User: The target is bis(5'-nucleosyl)-tetraphosphatase (symmetrical) from Bacillaceae.

Target sequence: MYSLKQAEAFVAPKLTEARMTHTLGVVETAVELAERYSEDKDKTAFAAMLHDCAKCIPPDEQKQYMLDHNIGHDLLHFHHNTWHAVVGADLVRTQFAIEDDRVLYAIRYHTTGRQGMTTLEKIIFLADYIEPNRKFDGVDDVRDLAEKSLDAAIIKAMANTITMLVNTHQTVVPDTFFAYNDVLFQRKSKV

Starting minibinder sequence: MSSDFYAGLALAAADPSTPDGDLRMLAVLFFDGSDPDDNSEALARMSIDEIRERLRRAAEREQ

Advisor: All structures and binding effects discussed here are computed, and only experiments could confirm them.

User: What does Asp22→Glu do in the binder's second helix?

Advisor: It is expected to hurt. Asp22 rests against the target's Met164 and hydrogen-bonds to its Asn167. Glutamate keeps the charge but reaches farther, which may spoil that fit. The variant cannot be placed on the target with confidence, so this explanation is tentative. The starting design remains the parent.

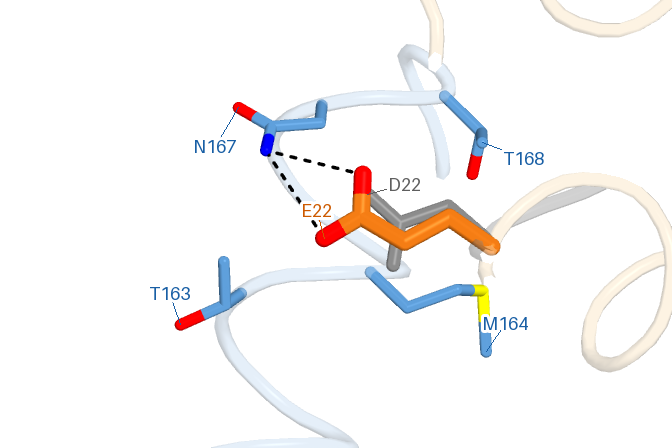
Asp22→Glu, with the old side chain in gray, the new one in orange, and target residues Thr163, Met164, Asn167 and Thr168 in blue. These views use one predicted model apiece and draw its polar contacts as dashes; some don't hold up in repeat predictions, and the text doesn't count them.

User: What about Val28→Asp, on the same helix?

Advisor: The predicted effect is positive. Valine simply lies against the target's Arg134, whereas aspartate forms a salt bridge with it and also contacts target Phe136. Elsewhere, binder Asp32 gains a salt bridge to target Lys55. Pairing the arginine with an opposite charge is the likely benefit, and this design becomes the parent.

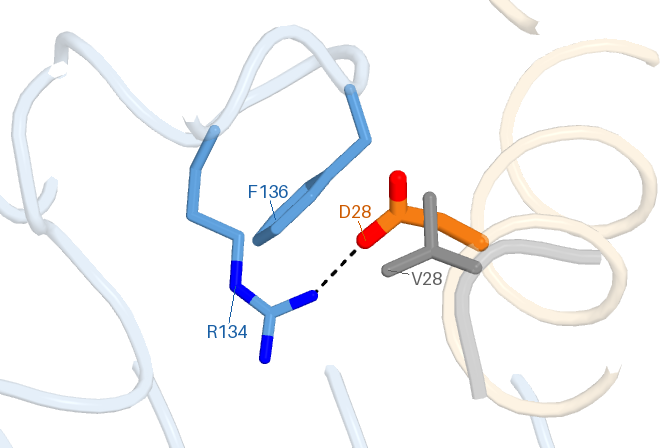
Val28→Asp beside target Arg134 and Phe136.

User: And Ser2→Asp, in the binder's N-terminal loop?

Advisor: The predicted effect is neutral. Neither serine nor aspartate keeps a lasting contact with the target, so the added charge appears to have no partner here. The parent keeps Ser2.

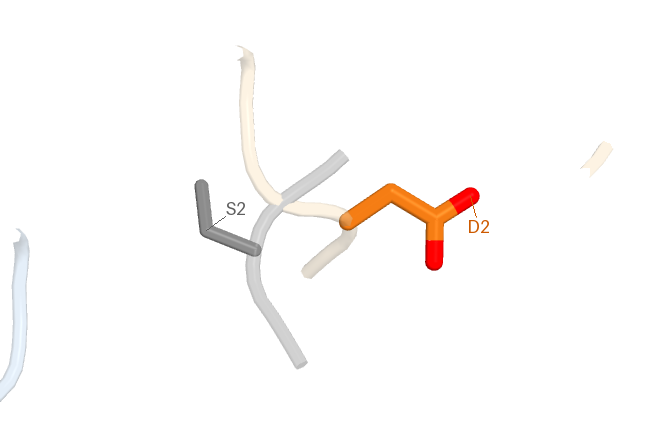
Ser2→Asp, with no target residue near enough to draw.

User: The next round combines Gly21→Asn and Leu29→Ser in the second helix with Asp32→Glu in the following loop. How does it fare?

Advisor: Together they are expected to hurt. Asn21 gains a hydrogen bond to the backbone of target Asp137, but Ser29 loses the backbone hydrogen bond that leucine makes to target Asn81. Glu32 keeps its backbone bond to target Arg19 while giving up the salt bridge to Lys55 and the packing against both. Binder Met25 also parts from target Thr161. The losses seem to outweigh the gain, though no single substitution can be blamed. The parent stands.

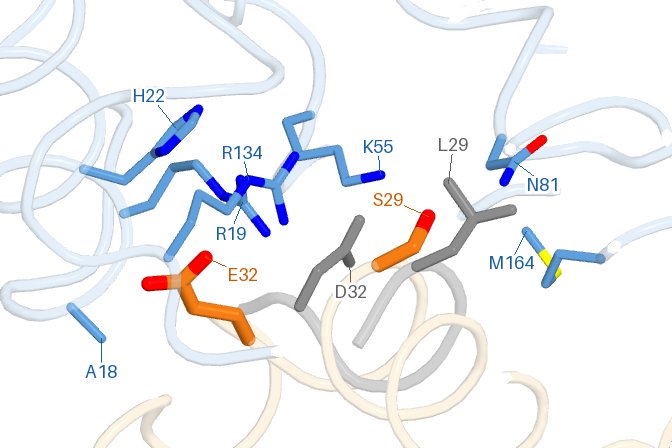
Asp32→Glu and Leu29→Ser among target residues including Arg19, Lys55 and Asn81.

User: What happens with Leu29→Trp alone?

Advisor: It is expected to make little difference. Tryptophan preserves the backbone bond to target Asn81 and spreads its ring across target His79, Asn81, Met164 and Leu165, while binder Phe5 gains a backbone bond to target Gln170. However, binder Asp32 loses its salt bridge to target Lys55, and binder Gly33 its backbone bond to target Thr16. These changes may cancel out, and the parent keeps Leu29.

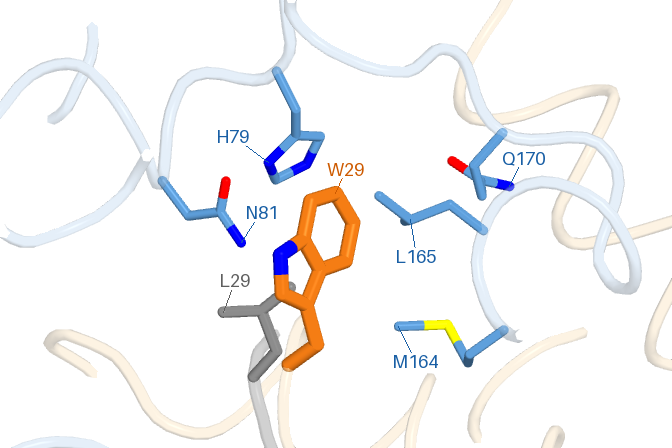
Leu29→Trp with target His79, Asn81, Met164, Leu165 and Gln170.

User: How about Ser2→Asp, Thr18→Ile and Asp32→Leu together, all in binder loops?

Advisor: This set is expected to help. Asp2 now forms a salt bridge with target Lys63. Ile18 settles against target Thr168, which threonine only grazes. Leu32 gives up the salt bridge to target Lys55 but retains the packing and backbone bond with target Arg19. Added nonpolar contact and the new charge pair could both contribute, but the round does not separate them. All three pass into the new parent.

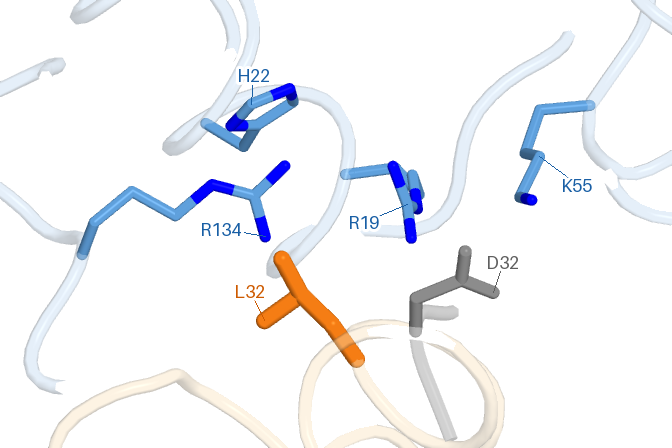
Asp32→Leu with target Arg19, His22, Lys55 and Arg134.

User: What does Leu11→Phe do in the first helix?

Advisor: Its predicted effect is negative. Both side chains lean on target His169, and binder Ser40 even gains a hydrogen bond to the backbone of target Lys135. The contacts do not explain the decline. Leu11 stays.

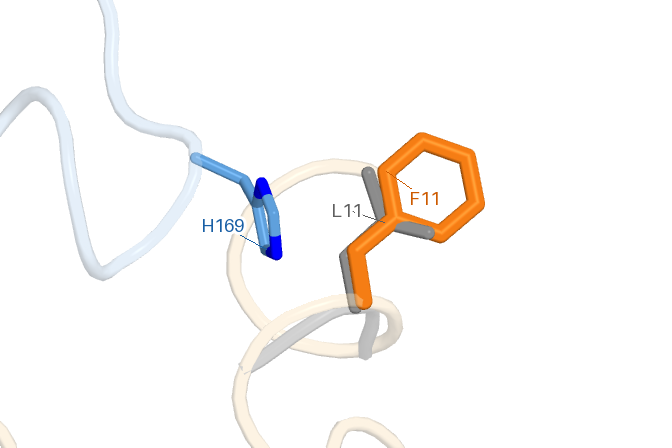
Leu11→Phe next to target His169.

User: Next come Ile18→Ser in the loop, Arg24→Val in the second helix and Ala44→Gln in the third. What is the result?

Advisor: The combination is expected to hurt. Ser18 loses isoleucine's packing against target Thr168, Val24 finds a new contact with target Phe136, and Gln44 touches target Lys135 as alanine does. Binder Phe5 and Phe30 gain some packing, but hydrogen bonds vanish between the binder's Gly8 backbone and target Gln170, and between binder Ser40 and the target's Asn133 backbone. Those losses may dominate, although their source is not isolated. None of these substitutions is kept.

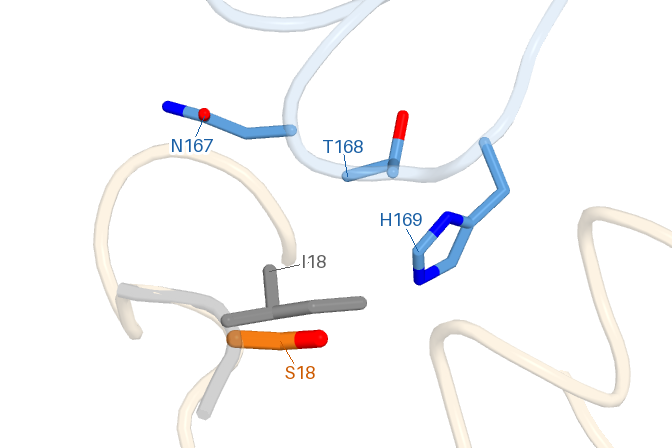
Ile18→Ser near target Asn167, Thr168 and His169.

User: And Asp15→Ala, in the loop after the first helix?

Advisor: The predicted effect is strongly negative. Asp15 hydrogen-bonds to target His169, while alanine has no polar side chain to offer and makes no stable contact. With no other contact changing, this bond looks like an important anchor. The parent retains Asp15.

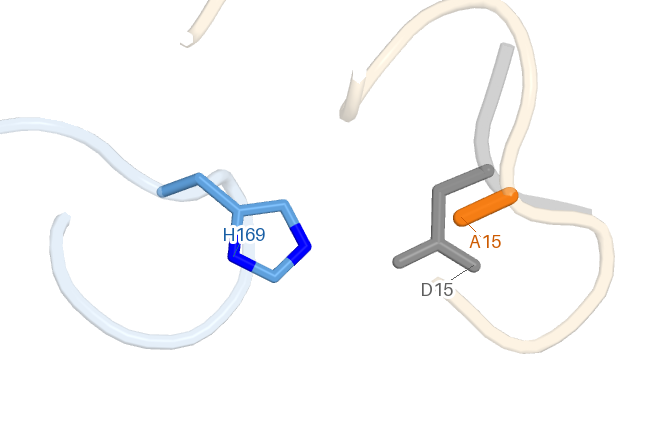
Asp15→Ala beside target His169.

User: What about Asp22→Ser and Leu32→Asn, along with Ile48→Val in the fourth helix?

Advisor: Predicted binding is essentially unchanged. Ser22 preserves the contact with target Met164 and the hydrogen bond to target Asn167. Given the earlier glutamate result, a short polar side chain may matter more here than charge. Asn32 keeps the backbone bond to target Arg19 without leucine's packing, and position 48 stays off the interface. Binder Pro19 and Ser40 pick up contacts with target Asn167 and Lys135, respectively, so gains could be masking losses. The parent stays as it is.

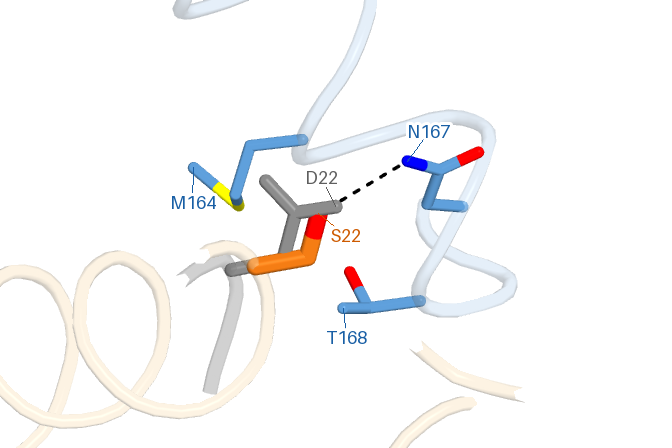
Asp22→Ser with target Met164, Asn167 and Thr168.

User: How does Ile18→Val compare with the parent?

Advisor: It is expected neither to help nor to hurt. The shorter valine only brushes target Asn167, Thr168 and His169, where isoleucine sits against Thr168. Neighboring binder Pro19 gains contact with Asn167, perhaps compensating. Ile18 is retained.

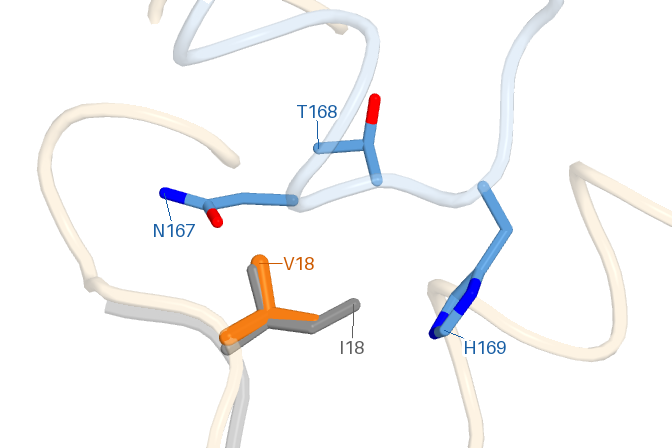
Ile18→Val near target Asn167, Thr168 and His169.

User: What does Leu29→Trp do on the current parent?

Advisor: Here it is expected to help. The ring again covers target His79, Asn81, Met164 and Leu165, with the backbone bond to Asn81 intact. Binder Phe5, Phe30 and Leu32 also gain packing against target Phe78, His80 and Arg134, respectively. This parent has no Asp32 salt bridge to lose, which may be why the larger side chain now pays off. Trp29 joins the parent, showing that a substitution's predicted value can depend on the sequence around it.

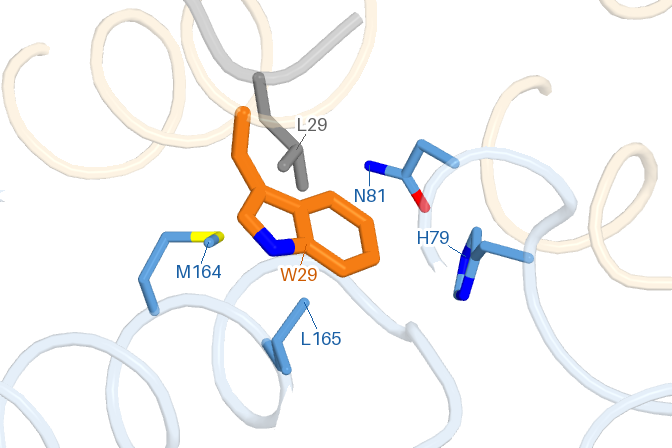
Leu29→Trp with target His79, Asn81, Met164 and Leu165.

User: And Leu26→Arg, in the second helix?

Advisor: That is expected to hurt badly. Arginine contacts the same target residues as leucine, Met164, Thr168 and Gln170, and adds hydrogen bonds to the side chain and backbone of Thr168. Yet binder Gly8 loses its backbone bond to Gln170. Fitting a long, charged group into a site suited to leucine probably costs more than the new bonds return. Leu26 stays.

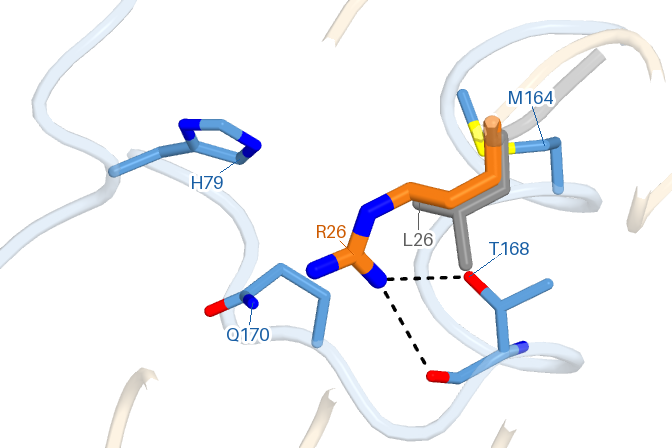
Leu26→Arg among target His79, Met164, Thr168 and Gln170.

User: What happens with Phe30→Ala, a turn farther along?

Advisor: The predicted effect is negative. Phenylalanine lies against target His79 and His80, whereas alanine only skims target Asn81. Binder Phe5 also loses its contact with target Phe78, suggesting that the ring supports neighboring packing as well. The parent keeps Phe30.

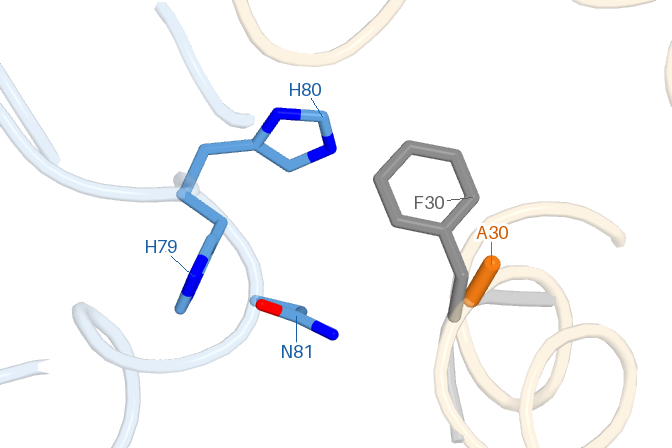
Phe30→Ala with target His79, His80 and Asn81.

User: What about Asp35→Ser, in the loop after that helix?

Advisor: This substitution is expected to help. Neither residue engages the target consistently, and the only other change is that binder Met1 leaves target His77, so the contacts offer no explanation. An effect on loop shape or overall charge is possible but speculative. Ser35 is carried into the new parent.

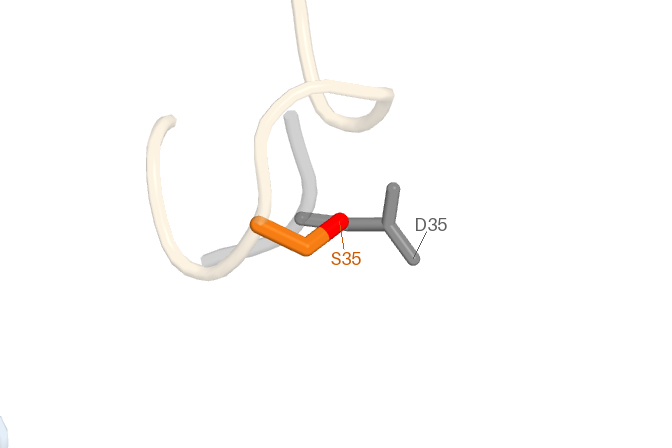
Asp35→Ser, with no target residue close enough to show.

User: How does Leu11→Ala fare?

Advisor: It is expected to hurt. Alanine no longer reaches target His169, binder Asp15 loses its hydrogen bond to that histidine, and binder Ala12 comes away from target Thr168. New contacts from binder Tyr6 to target His80, and from binder Pro36 to target Thr16 and Cys56, apparently do not compensate. Since phenylalanine is also disfavored, leucine's size and shape seem to suit this spot. The parent is unchanged.

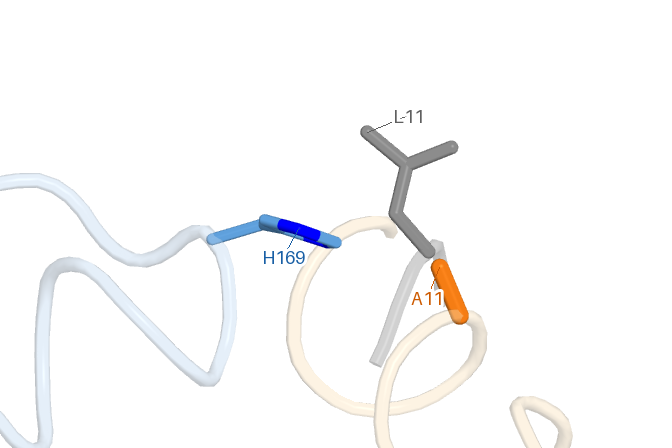
Leu11→Ala next to target His169.

User: And Leu9→Ser, also in the first helix?

Advisor: Its predicted effect is negative. Either residue makes only glancing contact with target Gln170, but binder Phe30 loses its packing against target His80, as does binder Pro36 against target Thr16. Leucine favors helices more than serine does, so it may help hold the binder in shape. Leu9 is kept.

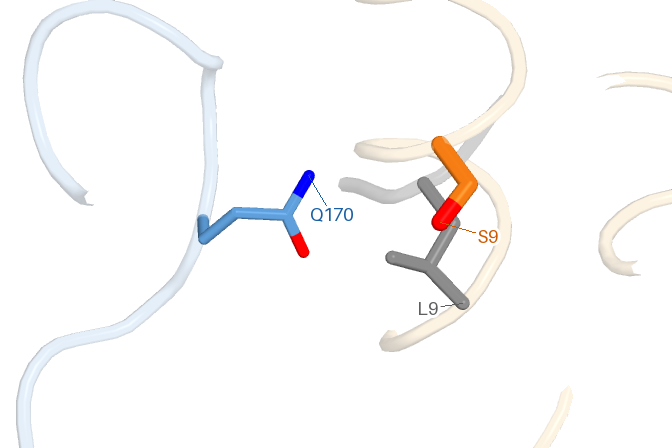
Leu9→Ser near target Gln170.

User: What does Phe30→His do?

Advisor: The change is expected to hurt. Histidine stays against target His79 and adds a hydrogen bond to it, but loses phenylalanine's contact with target His80. Binder Pro36 also separates from target Thr16. Together with the alanine result, this suggests that a nonpolar ring spanning both histidines is worth more than the extra bond. Phe30 remains.

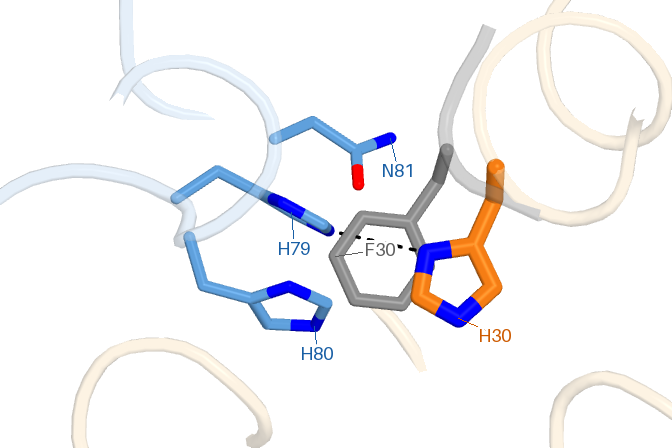
Phe30→His with target His79, His80 and Asn81.

User: Which design is best overall?

Advisor: It is the parent carrying Ser2→Asp, Thr18→Ile, Val28→Asp, Leu29→Trp, Asp32→Leu and Asp35→Ser. Its predicted binding is far better than the starting design's, and its interface is modelled with confidence.

Final sequence: MDSDFYAGLALAAADPSIPDGDLRMLADWFFLGSSPDDNSEALARMSIDEIRERLRRAAEREQ

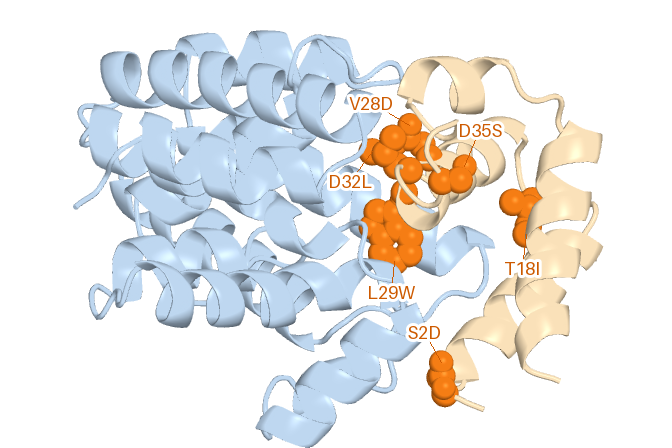
The whole final complex, with the target in pale blue, the binder in pale orange and the side chains that differ from the start as orange spheres.

User: So what does this target want from a binder?

Advisor: The predictions favor a nonpolar core centered on the binder's second helix. Leu26 meets target Met164, Thr168 and Gln170, Trp29 covers target His79, Asn81, Met164 and Leu165, and the rings of Phe5 and Phe30 lie along the target's stretch from Phe78 to His80. Tryptophan's advantage appears only in the parent carrying Asp2, Ile18 and Leu32.

Around that core, they favor short polar side chains with specific partners: Asp28 for target Arg134, Asp15 for target His169, and aspartate or possibly serine at position 22 for target Asn167. Leucine suits binder position 11, beside His169, and isoleucine or valine suits position 18, near target Thr168. Position 32 hydrogen-bonds through its backbone and need not be acidic. Binder Leu9 and Ser35 are preferred despite little or no direct contact.

The predictions argue most strongly against removing the Asp15 hydrogen bond or putting arginine at position 26. They also disfavor glutamate at 22, alanine or phenylalanine at 11, and alanine or histidine at 30. At the nonpolar positions 26 and 30, a new hydrogen bond is not expected to make up for losing a well-fitting hydrophobic side chain.